# Side-chain swaps in a minibinder against a HigA family antidote protein

The target was a bacterial HigA family addiction module antidote protein, or possibly one domain of it. Such proteins are the antitoxins of toxin–antitoxin pairs.

Target sequence: MYGDIVREQGTGATVPQSKTKKGSLKRDWISPPGHTIADMLEERNWTQAQLADRLGVSRKHVSELVTGKAAISEANAIKLARVLGSTVGFWLKREACYRSALADLNTI

The starting design was a helical minibinder of 72 residues: SNLTFEEFKKLIEKFNPKIKELVKKGNLKEIDKFLLKELGSEKQVRRFSRYFTGLVDPELAKEVIKLQLKNQ

Folding the sequences together gives this model.
């Protein structure tokens, strides 16, 4: 669960080691596709509620997609491509790359 | 000005040959330095990298992921 979508995480007792400290340049080649959804919302100045309305799904479902709790299904990839102007292949490749990277981490 | 998906797609196509070269060298710091120079901020470097693996051919995507895993 990322803190930028959880408005009430600021009590100190609820945020263990969720954020990395500054100190190094980071590229982010291993991330859930939901982080890219968040990037695209920022580009458009949209809320998750607005995305939910355009996708025809619940706000909770959008939150789960953004945090990576829900995987990107083919059905959602089609909707995301239509609404956000990307391609179905982009979303499916992002999901596959992420799942493959997770599998590799678990075998080590 | 935030860069859009289409603008990142164009940048990824432009930088693809240089990124392939740097990946072959296996040095993440050189890749980070190149991207920071070209993109101007850590935020844009992270966004570029998140778009990158969904847009490049599968072999290059696997190579950059493998390189990141190796250097954890």

The site comprised a target loop running through R27, W29 and I30, an acidic helical face bearing D39, E42 and E43, and a further helical surface around F90 and C97. Binder helices 3 and 4 made most of the contacts. Every structure and outcome described here was computed, and none was measured. Each variant was built on and compared with the best design so far, called the template.

## Helix 3 and the target loop

The first variant was R47M/L55D. Binder R47 had formed a salt bridge with target E43 and lain against D39, while L55 rested on target F90. The swaps were expected to reduce affinity. M47 still met D39 but could not form the bridge, and D55 only grazed target F90 and K93. Either the lost ion pair or a carboxylate beside an aromatic ring may have been responsible.

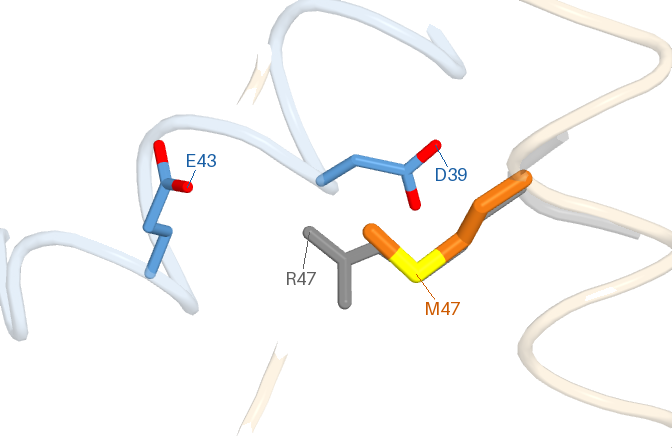
R47M near target D39 and E43, with the old side chain gray, the new one orange and target residues blue. Each close-up shows one of several predicted models, with close polar atoms joined by dashes; the description keeps to bonds found in a majority of the models.

In R46N/T53I, the outgoing arginine had contacted target K26 and D28, and the threonine target W29. The modelled interface improved greatly, and this variant became the template. N46 hydrogen-bonded to target R27 and the K26 backbone, while I53 reached from W29 to target R94 and C97. Removing a positive charge beside a basic loop and filling a largely nonpolar space were both plausible gains.

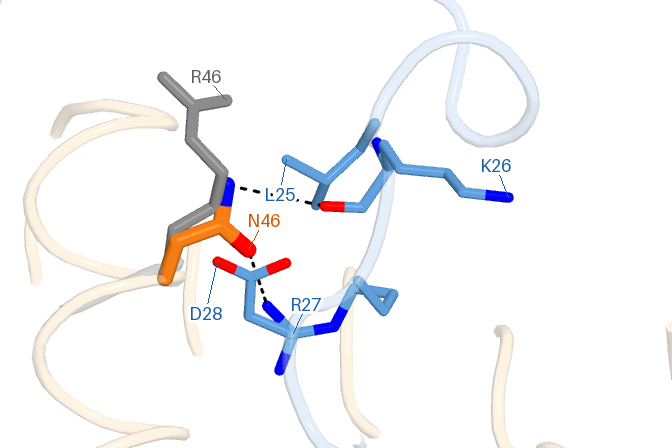
R46N beside target K26, R27 and D28, with the old binder overlaid on the new pose.

E42N/L55N replaced the binder residues lying against target L25 and F90, respectively. It came out behind in the prediction. N42 traded L25 for a hydrogen bond to target R27, and binder S49 lost its own bond to that arginine. N55 stayed on F90, though an amide probably suited the ring less than leucine did.

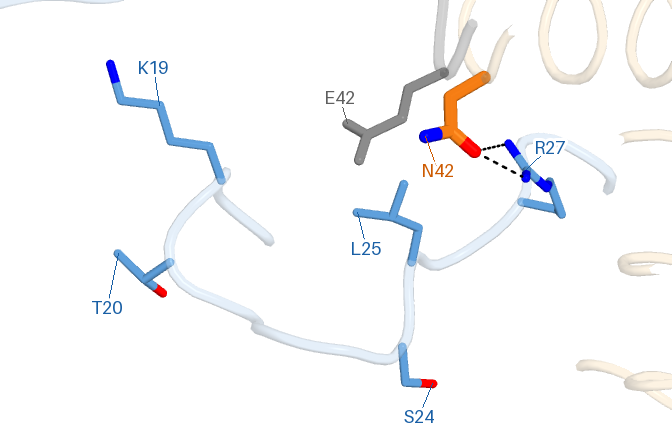
E42N with target S24, L25 and R27.

K33R/S49Q changed a lysine with no stable target contact and a serine that touched target W29 and hydrogen-bonded to R27. The pair was predicted to be beneficial and was carried forward. Q49 extended along target R27, D28 and W29 and bonded to the D28 backbone, while binder E42 gained a bond to the target K26 backbone. R33 remained uninvolved, making glutamine's longer reach the likelier explanation, although it was not tested alone.

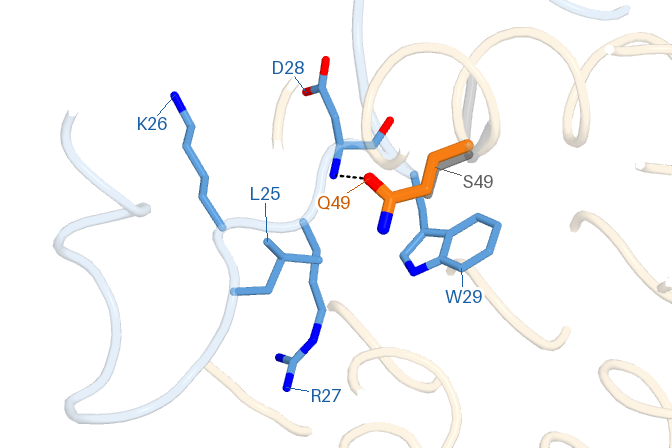
S49Q along target R27, D28 and W29.

## Helix 4 and the helical face of the target

Before V64N/Q72F, binder V64 sat against target W29 and the terminal Q72 only brushed target L105. The modelled interface deteriorated sharply. N64 still met W29, but binder I31 and L35 lost contact with it, and F72 found no lasting partner. The change at 64 may have disturbed the hydrophobic cluster around the tryptophan.

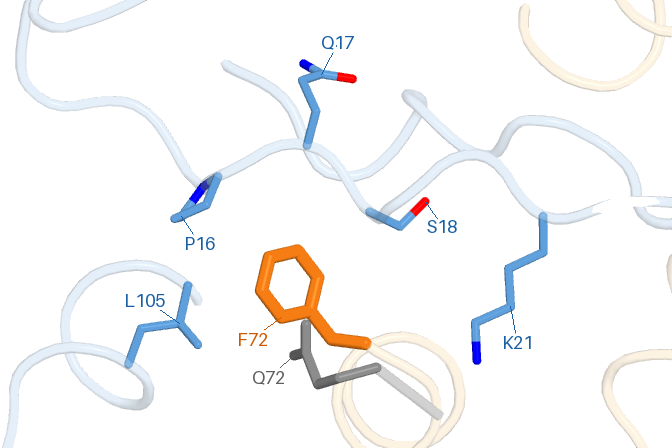
Q72F with target P16, Q17, S18 and L105.

K43Y/R47N removed the binder's salt bridges to target E42 and E43, respectively. This was expected to reduce affinity substantially. The pose shifted, and both new side chains made only glancing contacts. The acidic helix probably favored positive charge opposite it.

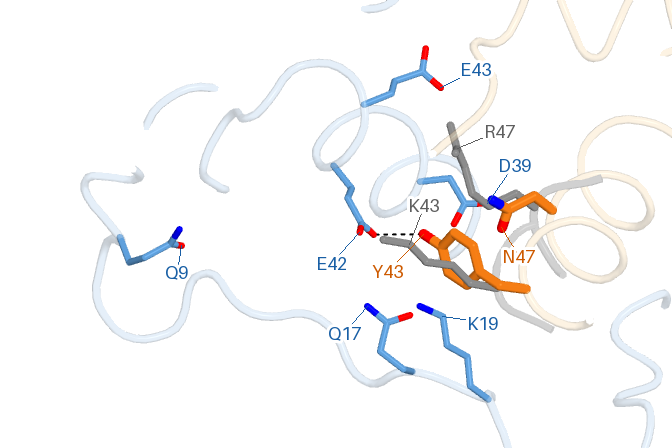
K43Y and R47N facing target D39, E42 and E43.

F5M/Y51F altered binder F5, which lay on target M40 and S86, and Y51, which contacted target T36, M40 and F90 and hydrogen-bonded to E43. The pair was predicted to be neutral. Both replacements kept those side-chain packing partners, although the tyrosine's hydrogen bond and the salt bridge from binder R47 to target E43 disappeared. Nonpolar coverage apparently mattered more here than those polar links.

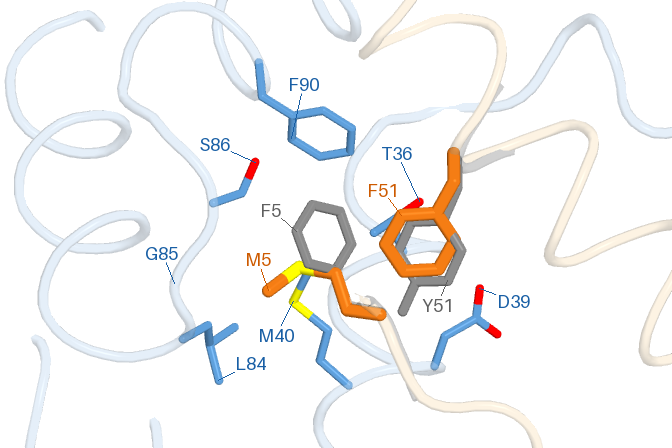
Y51F and F5M near target T36, M40, S86 and F90.

In E42H/N71L, binder E42 had touched target L25 and bonded to the K26 backbone, whereas N71 scarcely reached target R27. Affinity was expected to stay about the same. H42 kept the L25 contact without the hydrogen bond, suggesting that the bond was dispensable, and L71 remained peripheral.

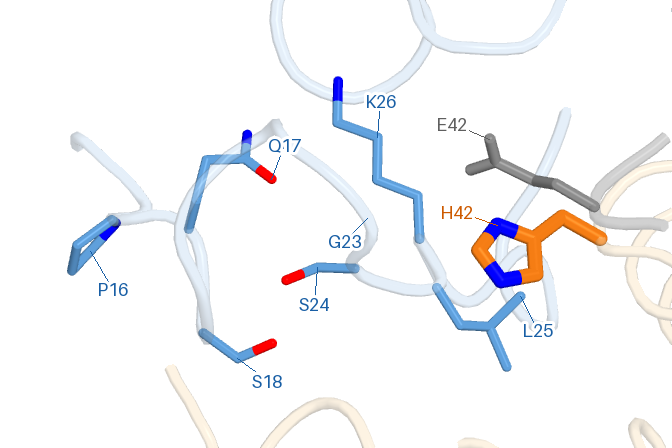
E42H beside target L25 and K26.

## The middle of helix 3 and its flanks

K43F/R50M replaced the lysine paired with target E42 and an arginine that formed salt bridges with target D28 and D39 while resting on S31 and H35. The variant came out far behind in the prediction. F43 had no consistent contact. M50 lay against target H35, T36 and D39 and kept the backbone hydrogen bond to R94, but offered no charge. Lost electrostatic pairing at either or both positions was the likely cause.

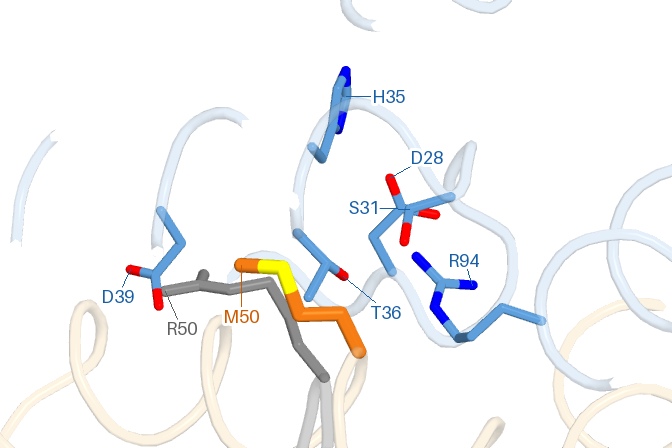
R50M among target D28, H35, T36 and D39.

L35A/R50A truncated the same arginine along with a binder leucine that contacted target W29. The swaps were predicted to be strongly deleterious. A35 no longer reached the target, and A50 barely met its surroundings. Alanine presumably left gaps at both the tryptophan and the acidic patch.

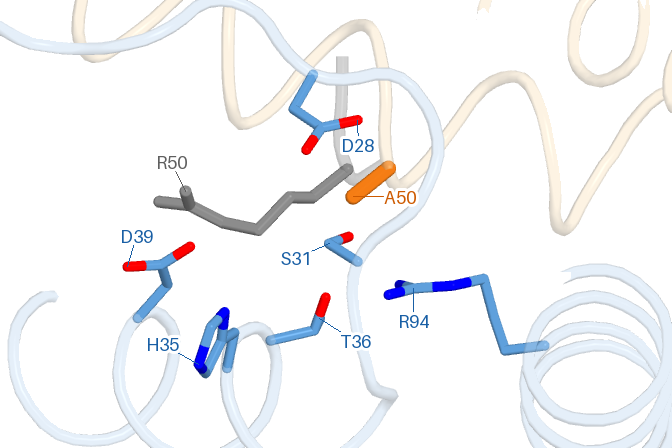
R50A with target D28, H35, D39 and R94.

In the template for E42Q/F52V, binder E42 contacted target L25 and K26, and F52 lay against target W29. The modelled interface deteriorated. Q42 retained the K26 backbone bond, but both it and binder V45 lost L25. V52 still touched W29, probably covering less of it than the aromatic ring had.

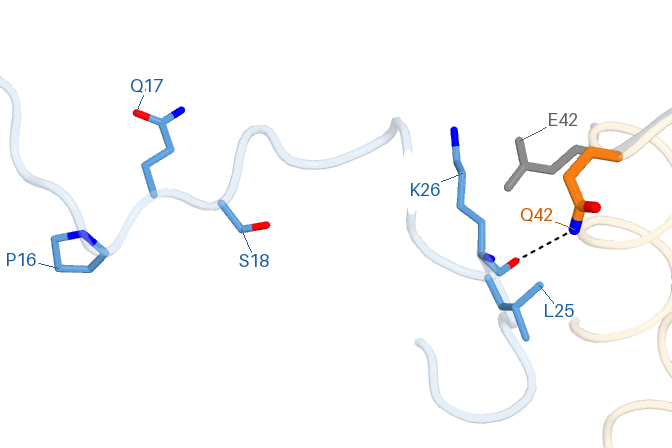
E42Q near target L25 and K26.

E42A/R50Q again changed the binder glutamate at target L25 and K26, together with the arginine bridging target D28 and D39. Affinity was expected to fall. A42 hardly reached L25, while Q50 hydrogen-bonded to target T36 and D39 but lost D28. Neutral hydrogen bonds seemed an incomplete substitute for salt bridges, although the alanine may also have contributed.

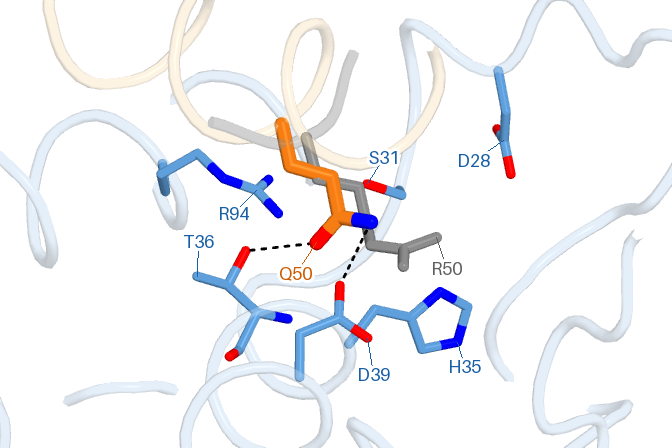
R50Q among target D28, H35, T36 and D39.

## The chain ends and the loop-facing surface

V64Y/Q72D revisited the binder valine on target W29 and the terminal glutamine near target L105. The prediction placed it far behind the template. Y64 touched W29 and D72 skimmed target R27, but binder I31 and L35 lost the tryptophan, just as with V64N/Q72F. This suggested that the cluster needed a compact nonpolar residue at 64, though both variants also changed position 72.

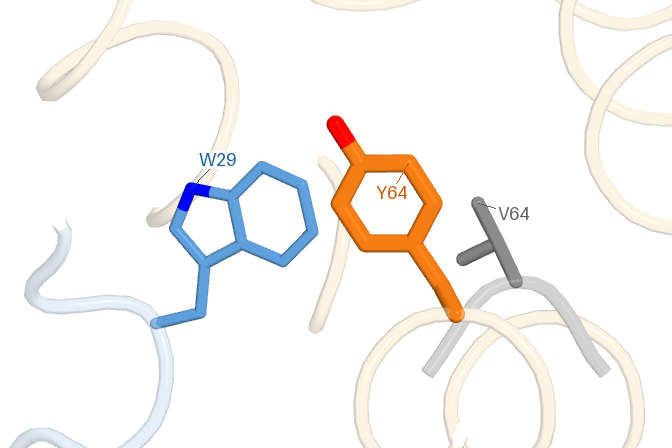
V64Y against target W29.

T4K/R50H exchanged a threonine at the fringe of target E43 and the arginine paired with target D28 and D39. It was predicted to be deleterious. K4 settled against E43, and H50 hydrogen-bonded to both aspartates without forming salt bridges. Histidine, shorter and mostly uncharged, probably matched them less well.

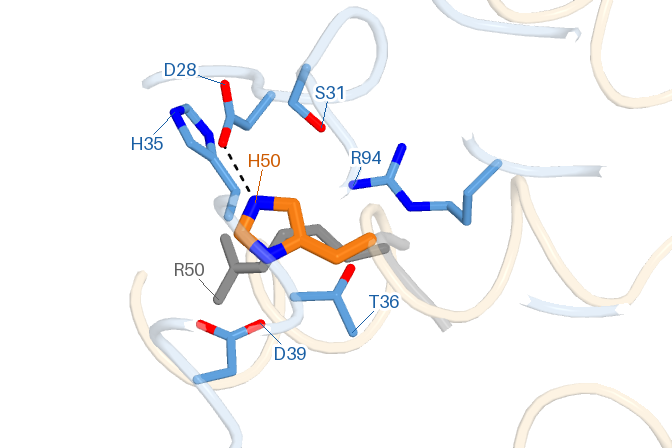
R50H with target D28, H35 and D39.

Before L3D/D32S, binder L3 just reached target E43, while D32 contacted target L25 and formed a salt bridge with R27. The swaps were expected to reduce affinity. Neither new residue held a target contact, the pose moved, and binder F5 left target M40. Losing the R27 bridge was a plausible cause, as was placing an aspartate near acidic E43.

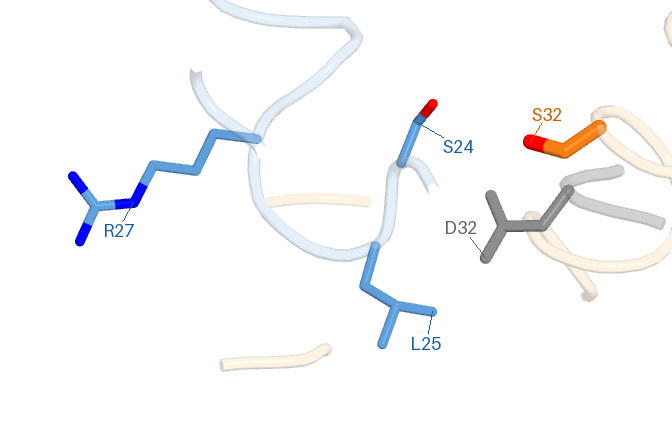
D32S near target S24, L25 and R27.

P58E/L69I changed a binder proline that grazed target K93 and a leucine contacting target I30, D104 and L105. The variant came out ahead in the prediction and became the template. E58 made no stable contact, I69 kept I30 and L105 but left D104, and binder I65 gained contact with target W29. Helix 4 may have seated better, but the contacts did not clearly explain the gain.

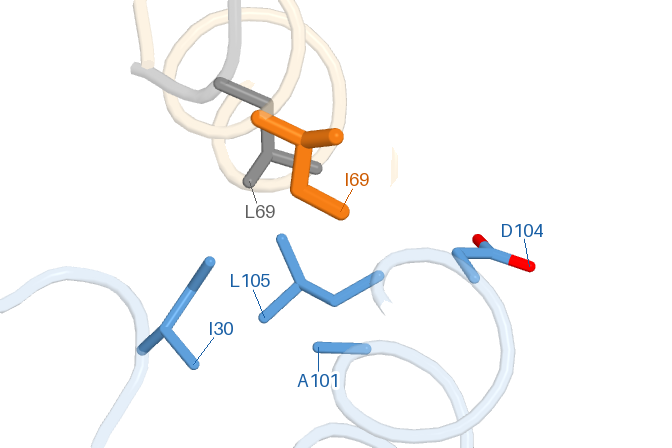
L69I beside target I30, A101, D104 and L105.

F5M/E38Y combined a swap of the binder phenylalanine on target M40 and S86 with one at a position lacking target contacts. The modelled interface was essentially unchanged. M5 preserved those contacts and the backbone bond to target E43, and Y38 stayed uninvolved. Methionine again appeared to be an adequate hydrophobic replacement.

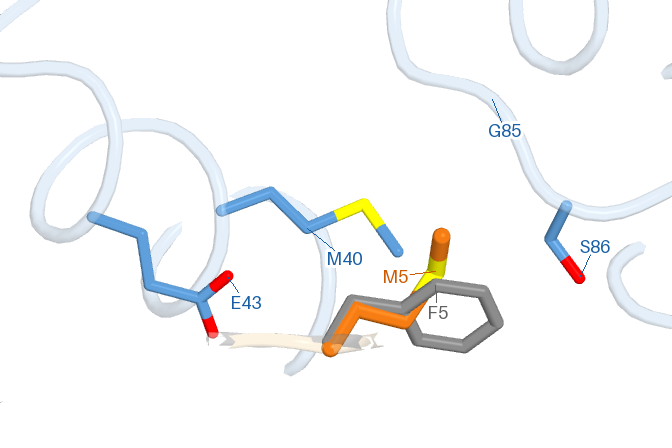
F5M near target M40, E43 and S86, with the old binder superimposed on the new pose.

In L36W/G40Y, binder L36 had rested on target L25, and G40 had barely approached target I5. The prediction was neutral. W36 kept L25, although binder D32 and V45 lost it, and Y40 only brushed target R7 and Q9. The extra bulk apparently brought no net benefit at this edge.

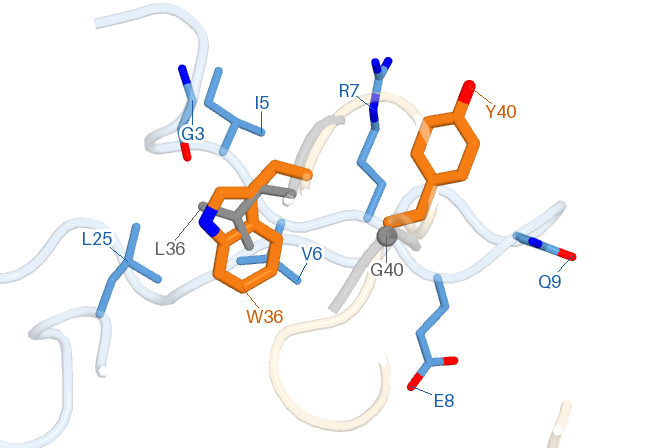
L36W and G40Y with target I5, R7, Q9 and L25.

## The interface as a whole

The best design carried K33R/R46N/S49Q/T53I/P58E/L69I. Its interface was modelled with confidence, and it came out far ahead of the starting design in the prediction.

Final sequence: SNLTFEEFKKLIEKFNPKIKELVKKGNLKEIDRFLLKELGSEKQVNRFQRYFIGLVDEELAKEVIKLQIKNQ

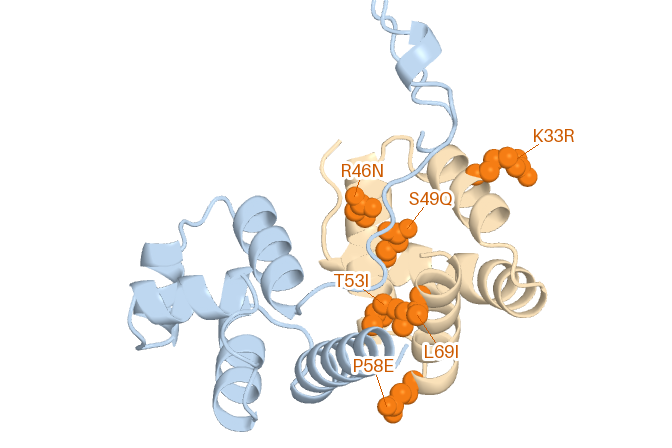
The final complex, with the target pale blue, the binder pale orange and side chains that differ from the start as orange spheres.

Because swaps came in pairs, individual preferences remained inferences. The predictions favored a hydrophobic enclosure for target W29, built from binder I31, L35, F52, I53, V64 and I65. Nonpolar side chains also suited binder positions 5, 51 and 55 over target M40 and F90, and position 69 against target I30 and L105. Methionine at 5 and phenylalanine at 51 were tolerated.

Around this core, the predictions favored complementary charges: binder R50 between target D28 and D39, K43 and R47 opposite the acidic helix, and D32 against target R27. The neutral amides of binder N46 and Q49 suited the exposed backbone of the target loop.

The changes to avoid, according to the predictions, were replacing binder R50, stripping positive charge from helix 3 where it faced the acidic helix, shrinking the side chains around target W29, and introducing polar residues at binder 55 or polar or bulky ones at 64. Larger side chains at peripheral binder positions 38, 40 and 71 offered no expected gain in affinity.